The target is ubiquitin-related modifier 1: MSKPVTVTLEFSGGLETVFNNIKSRKVTIPAPEDGKTLDMGYVVKYLADNLLKGNRDMFVLADKIRPGILVLINDADWELEGEEEYEPKDGDSLLFVSTLHGG

The starting binder is a nanobody, numbered sequentially along its chain: EVQLVESGGGLVQPGRSLTLSCAASGFTVSDYLMTWYRQAPGKQRELVAFIYGGDIYYADSVKGRFTISRDNAKNSIYLQMNSLRPEDTALYYCAALVSDDGSPRGFTRYWGQGTQVTVSS

Folding the sequences together gives this model.
Amino acid sequence: MSKPVTVTLEFSGGLETVFNNIKSRKVTIPAPEDGKTLDMGYVVKYLADNLLKGNRDMFVLADKIRPGILVLINDADWELEGEEEYEPKDGDSLLFVSTLHGG
Amino acid sequence: EVQLVESGGGLVQPGRSLTLSCAASGFTVSDYLMTWYRQAPGKQRELVAFIYGGDIYYADSVKGRFTISRDNAKNSIYLQMNSLRPEDTALYYCAALVSDDGSPRGFTRYWGQGTQVTVSS
């Protein structure tokens, strides 16, 4: 039974250009309607489906984070936190940094 | 072959400064995301700073005290650490996220061996 989570989203490396040129924003992410876990895999898909404006390939490939994007959860690389399976908590800082020519 | 070699670590008193260096080979540092991480004993590795193109980022814990820079002629990045505190004690790593043959499909993260910084009286 997931609850909504409020996080700070940060974008860098040109990725902000597909998120309304906003480098930092506080967002409340709703619980999945199907009762599944609110994890980073859901968060990434939610951002791509609901907040992203423009070329989806700048952020995801097949609804998974695109290779070459660094994902940091409270300044820790998400691979140390379980990647897509990490469950965000209220107040978490989620930083996404593109390593392609952002721009 | 991609290699990253950190240097410049040491034992210093609180309030002093150190400069860390990371010399890269096998790729051009100005083309890729270059990052400093640190890992204190018993803690997870955390981001300190990155530089990519004209974009520079600092973790809140070091903002105003640390400066990342790049010297393209030496194919190196640096971390100038001022006003050091005991909580800055950690093994500091240089890392690079390098494209596989220029492909947008794949990237490999390369790590240096780390250089120890100890801030103690």

Nothing here is measured: all structures and effects on binding are a model's predictions.

Is the interaction with the target likely to be reinforced by the binder mutations L33→M, R105→W and G106→V?

Result: No, likely undermined. In the starting baseline, L33 in CDR1 rests against target L70 and T99, while R105 and G106 in CDR3 graze target P67. The mutant cannot be placed reliably on the target, and no single mutation can be blamed.

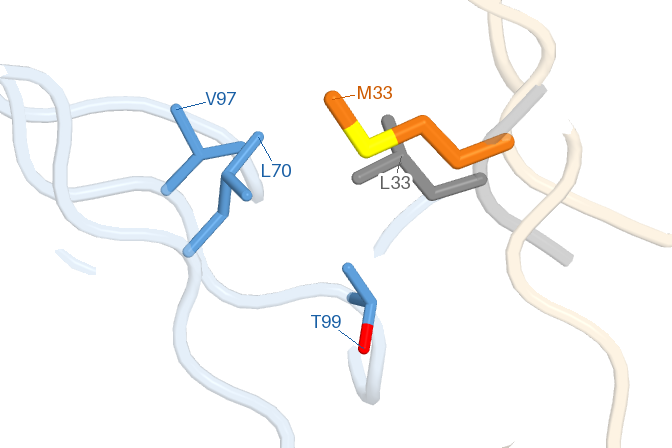
L33→M is shown with the old side chain in gray, the new in orange, and target L70, V97 and T99 in blue. Each close-up shows one of several predicted models, with close polar atoms joined by dashes; the text goes by what most predictions agree on, which may be fewer bonds.

True or false: L33→Y, A59→Y and L97→N would cost the binder some of its predicted binding.

Result: True, predicted binding is lost. Both binder leucines contact target T99, and A59 in CDR2 skims target D75. No dependable bound structure emerges, though added bulk or the loss of a nonpolar side chain could be responsible.

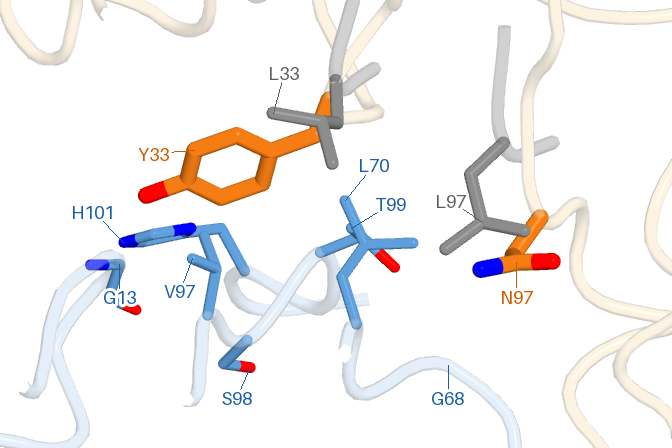
L33→Y and L97→N appear with target G68, L70, V97 and T99.

Classify the effect of S103→E on predicted affinity: enhancing, neutral, or detrimental?

Result: Strongly enhancing, and this design becomes the baseline. Neither side chain at this CDR3 position touches the target consistently. Elsewhere, binder F50 and D55 gain contacts with target S12, and binder Y52 with target G13, while binder L33 and L97 lose some packing. The interface appears to shift toward CDR2, but the contacts do not reveal why.

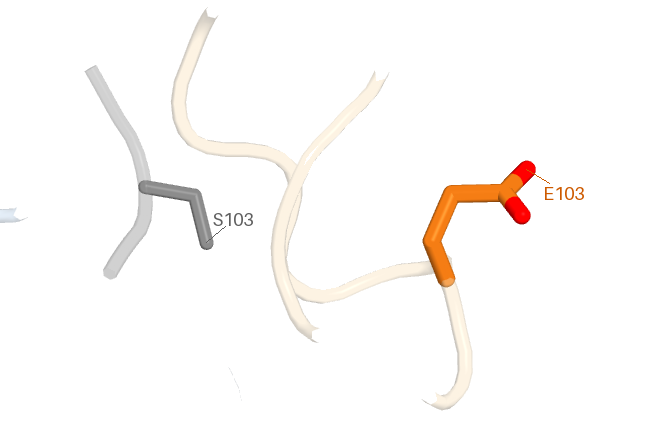
S103→E is shown with the old binder laid onto the new pose.

Is the interaction likely to be reinforced by D55→Q?

Result: No, likely undermined. D55 in CDR2 forms a salt bridge with target K23, despite lying near the negatively charged target E16. Glutamine keeps the hydrogen bonds to target S12 and G13 and adds one to E16, but gives up the bridge. The charge pair seems worth more than relief from repulsion.

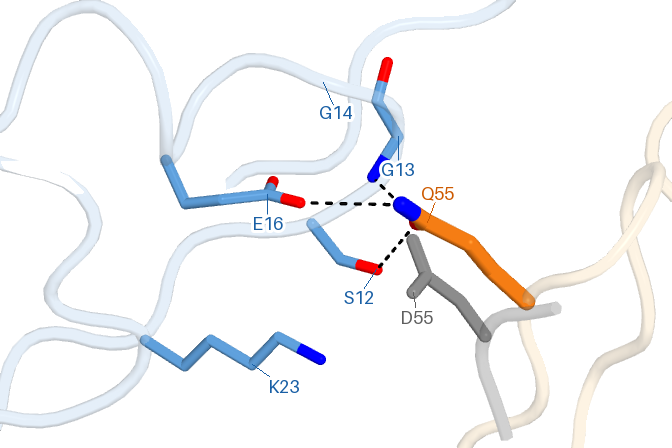
D55→Q appears with target S12, G13, E16 and K23.

True or false: Y57→R, G106→L and R109→N would weaken modelled binding.

Result: True, and by a wide margin. In the baseline, Y57 in CDR2 hydrogen-bonds to target D75 and leans on target L95, while R109 in CDR3 pairs with target D77. Replacing both plausibly removes two anchors, but the mutant's placement is too uncertain to confirm this.

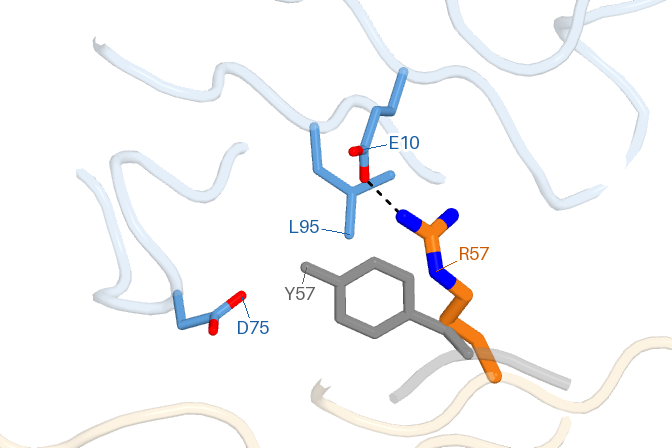
Y57→R appears with target E10, D75 and L95.

Is Y57→K enhancing, neutral, or detrimental for computed affinity?

Result: Detrimental. Lysine still lies against target L95 and gains a salt bridge with target E10, but the hydrogen bond to target D75 disappears, as do several contacts elsewhere. A rigid ring with a polar tip apparently suits this site better than a flexible, positively charged chain.

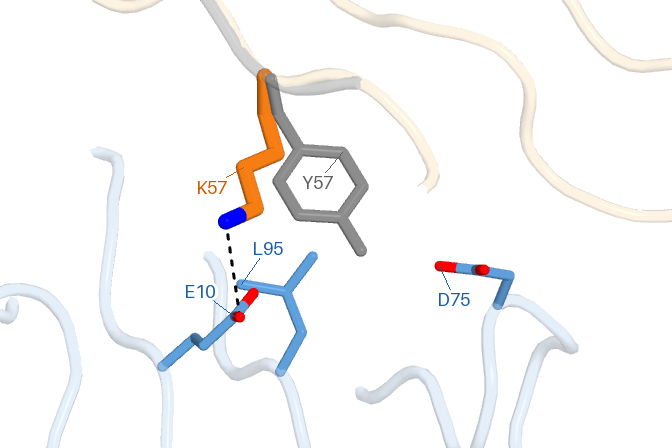
Y57→K appears with target E10, D75 and L95.

Is S99→T likely to reinforce the interaction?

Result: Yes, likely reinforced, and the mutation joins the baseline. Binder S99 in CDR3 hydrogen-bonds to the backbone of target T99, whereas the new threonine only brushes target T99 and L100. These contacts do not explain the gain; the branched side chain may steady the loop.

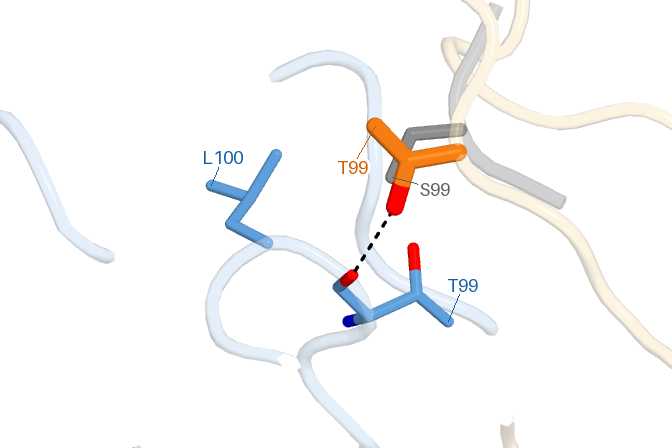
Binder S99→T appears with target T99 and L100.

True or false: D101→R would cost the binder some binding.

Result: False; predicted binding is retained at about the same level, and the baseline keeps D101. Neither residue makes a lasting target contact from this CDR3 position, which may be why reversing the charge matters so little.

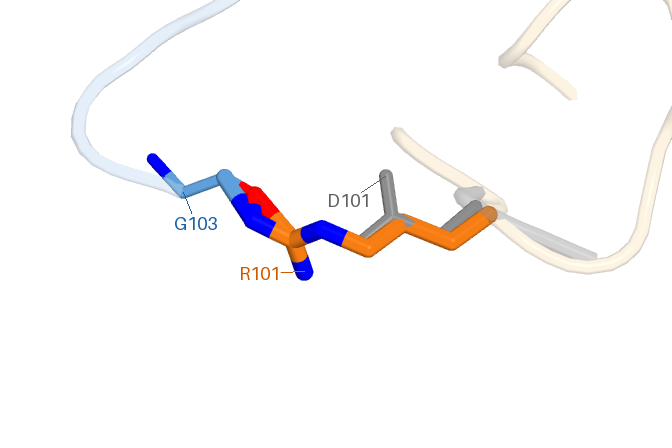
D101→R appears with target G103.

Classify the combined effect of D55→S, P104→L and R105→N on predicted affinity.

Result: Strongly detrimental. The mutations remove the charges behind two salt bridges, binder D55 to target K23 and binder R105 to target E79. They also replace a proline that lightly touches target P67 and may shape CDR3. Any of these could matter, and the model finds no convincing bound arrangement.

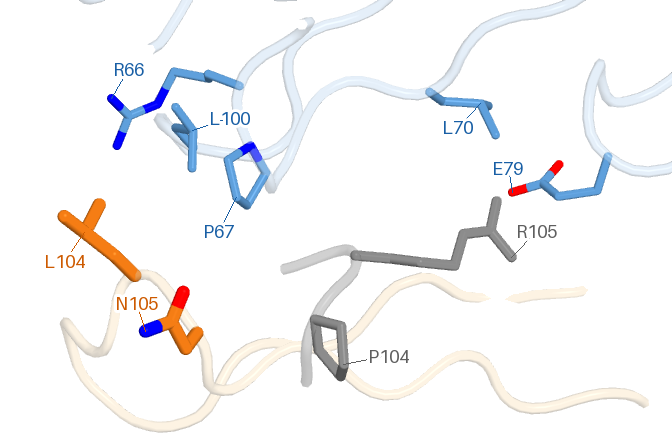
R105→N and P104→L are laid onto the earlier design's pose, with target R66, P67 and E79.

Is the interaction likely to be reinforced by Y52→N?

Result: No, likely undermined. Y52 in CDR2 sits against target G13 and T99 and hydrogen-bonds to the latter's backbone. Asparagine bonds instead to the backbone of target S98 and L100, and contacts rearrange elsewhere, with binder Y37 and F50 losing some packing. The new bonds apparently cannot replace the ring's broad surface.

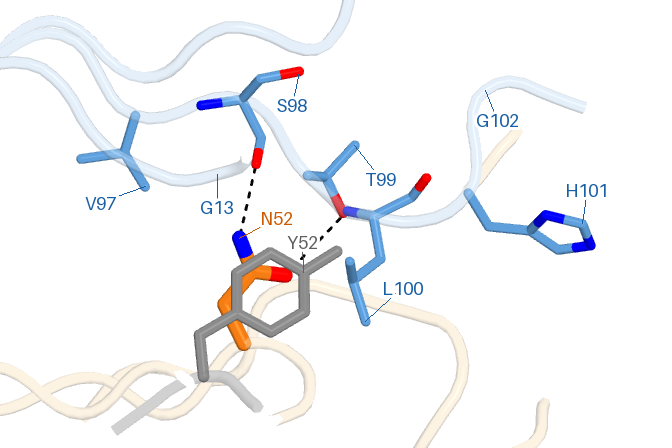
Y52→N appears with target G13, S98, T99 and L100.

True or false: F107→L would reduce binding to the target.

Result: False; modelled binding is roughly unchanged, and F107 stays in the baseline. Leucine preserves this CDR3 residue's contacts with target G68 and L70 and adds target T99. A nonpolar side chain seems sufficient here, even without a ring.

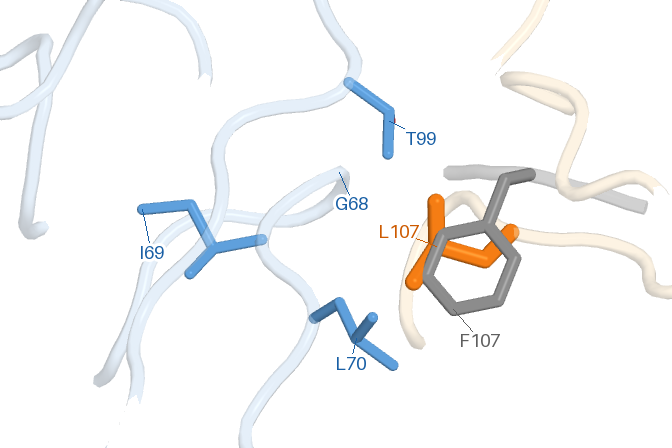
F107→L appears with target G68, L70 and T99.

Taken together, are G54→D, V98→I and T108→V enhancing, neutral, or detrimental for predicted affinity?

Result: Enhancing, and all three enter the baseline. Position 54 in CDR2 and positions 98 and 108 in CDR3 have no persistent target contact before or after, and binder D55 loses its hydrogen bond to target S12. The contacts leave the gain unexplained, and no one mutation can take the credit.

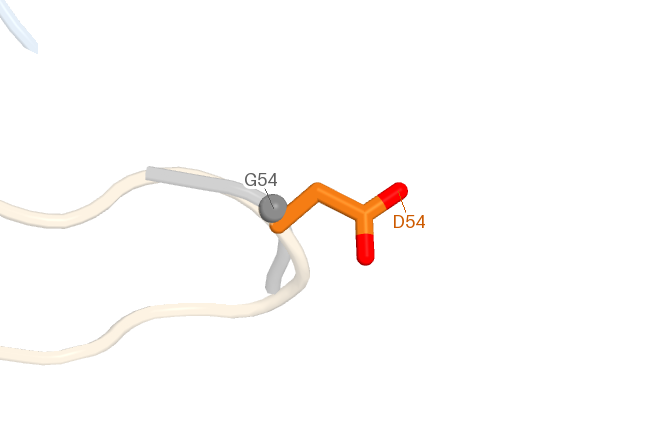
The binder's G54→D mutation is shown in close-up.

Is the interaction likely to be reinforced by L33→V?

Result: No, likely undermined severely. Binder L33 now touches both target V97 and T99, but valine, one carbon shorter, reaches only T99. Binder D55 regains its bond to target S12 without rescuing the design. The site probably needs leucine's reach and shape as well as its nonpolar character.

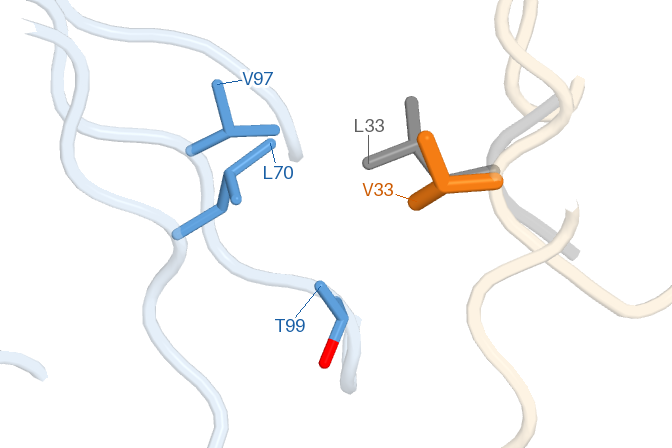
L33→V appears with target L70, V97 and T99.

True or false: the binder mutations A59→V, T99→K and R105→W would cost some binding.

Result: True, much of the predicted binding is lost. Binder A59 and T99 make only glancing contacts, whereas R105 has a salt bridge to target E79 and a backbone hydrogen bond to target G68. Every design replacing R105 fares worse, suggesting a role for its charge, but each carries other mutations and none yields a trustworthy complex.

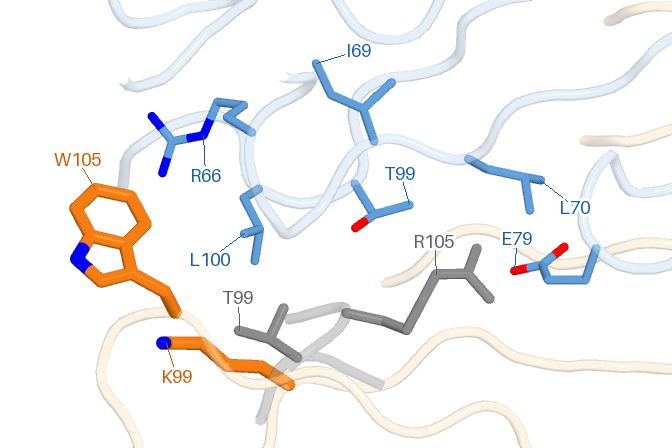
Binder R105→W and T99→K are laid onto the earlier design's pose, with target E79, T99 and L100.

Classify the effect of F107→N on computed affinity.

Result: Strongly detrimental. Asparagine keeps the contact with target G68 and adds a hydrogen bond to its backbone, yet binder Y37 lets go of target D77, and binder F50 of target S12. Since leucine was tolerated earlier, the likely requirement is nonpolar bulk, which a small amide cannot supply.

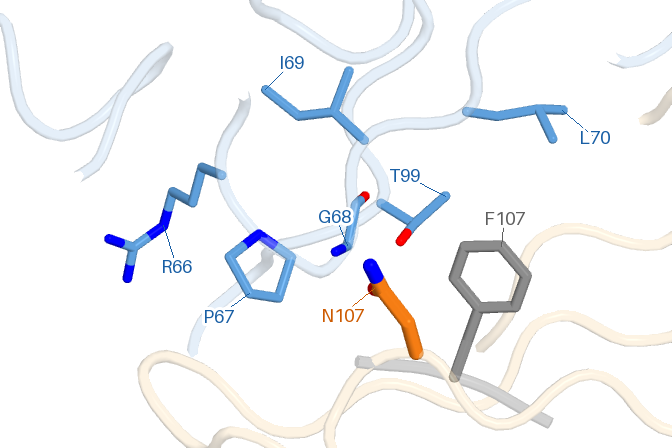
F107→N appears with target P67, G68 and L70.

Is R109→N on its own likely to reinforce the interaction?

Result: No, likely undermined. Arginine's salt bridge to target D77 vanishes, and the shorter, neutral asparagine finds no stable partner. Binder Y37 also loses its hold on D77. Binder R105 picks up a bridge to that aspartate, but this apparently does not compensate.

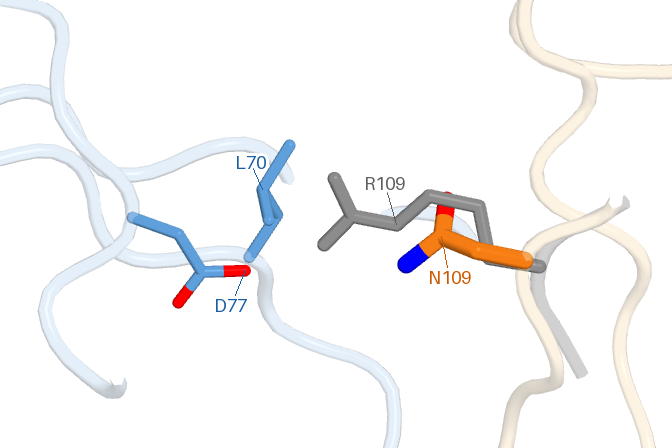
R109→N appears with target L70 and D77.

True or false: L97→R would weaken predicted binding.

Result: True, and sharply. Binder L97 in CDR3 nestles against target L70 and T99. The mutant has no reliable docked position; a long, charged side chain is probably hard to bury against this largely nonpolar patch.

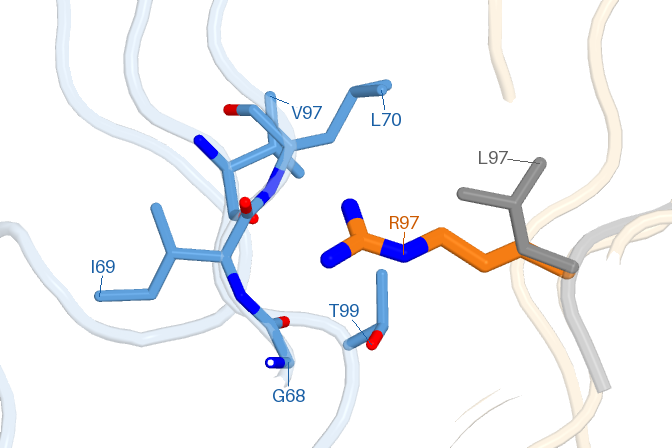
L97→R is laid onto the earlier design's pose, with target L70, V97 and T99.

The best design overall carries G54→D, V98→I, S99→T, S103→E and T108→V, and is predicted to bind far better than the start, with a confidently modelled interface: EVQLVESGGGLVQPGRSLTLSCAASGFTVSDYLMTWYRQAPGKQRELVAFIYGDDIYYADSVKGRFTISRDNAKNSIYLQMNSLRPEDTALYYCAALITDDGEPRGFVRYWGQGTQVTVSS

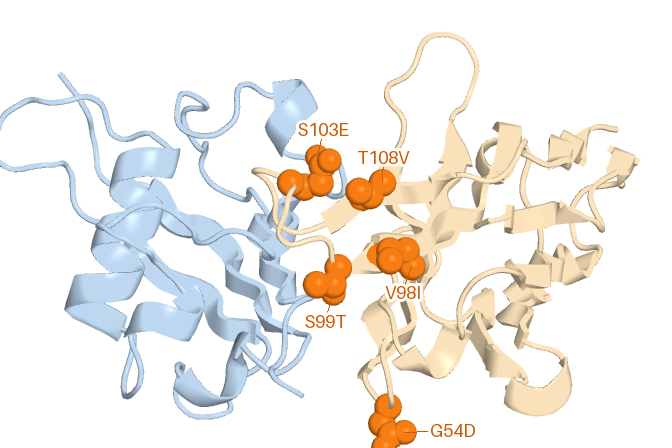
The final complex shows the target in pale blue and the binder in pale orange, with side chains that differ from the start as orange spheres.

The predictions favor a binder that covers target G68, L70, V97 and T99 with nonpolar side chains: leucine at binder positions 33 and 97, and phenylalanine or leucine at 107. They favor tyrosine at binder positions 52 and 57, where it combines packing with a hydrogen bond. Around this core, they favor complementary charges: binder D55 for target K23, binder R109 for target D77 and, less certainly, binder R105 for target E79. Binder F50 and framework residues Y37, Q44 and L47 also make contacts, though no design varies them.

The predictions argue against shortening binder L33, putting polar or charged residues into the nonpolar core, or trading the tyrosines and salt bridges for other polar contacts. The predicted gains all come from CDR2 and CDR3 positions with little or no target contact, so the favored approach is to preserve the main contact residues and vary the loops around them.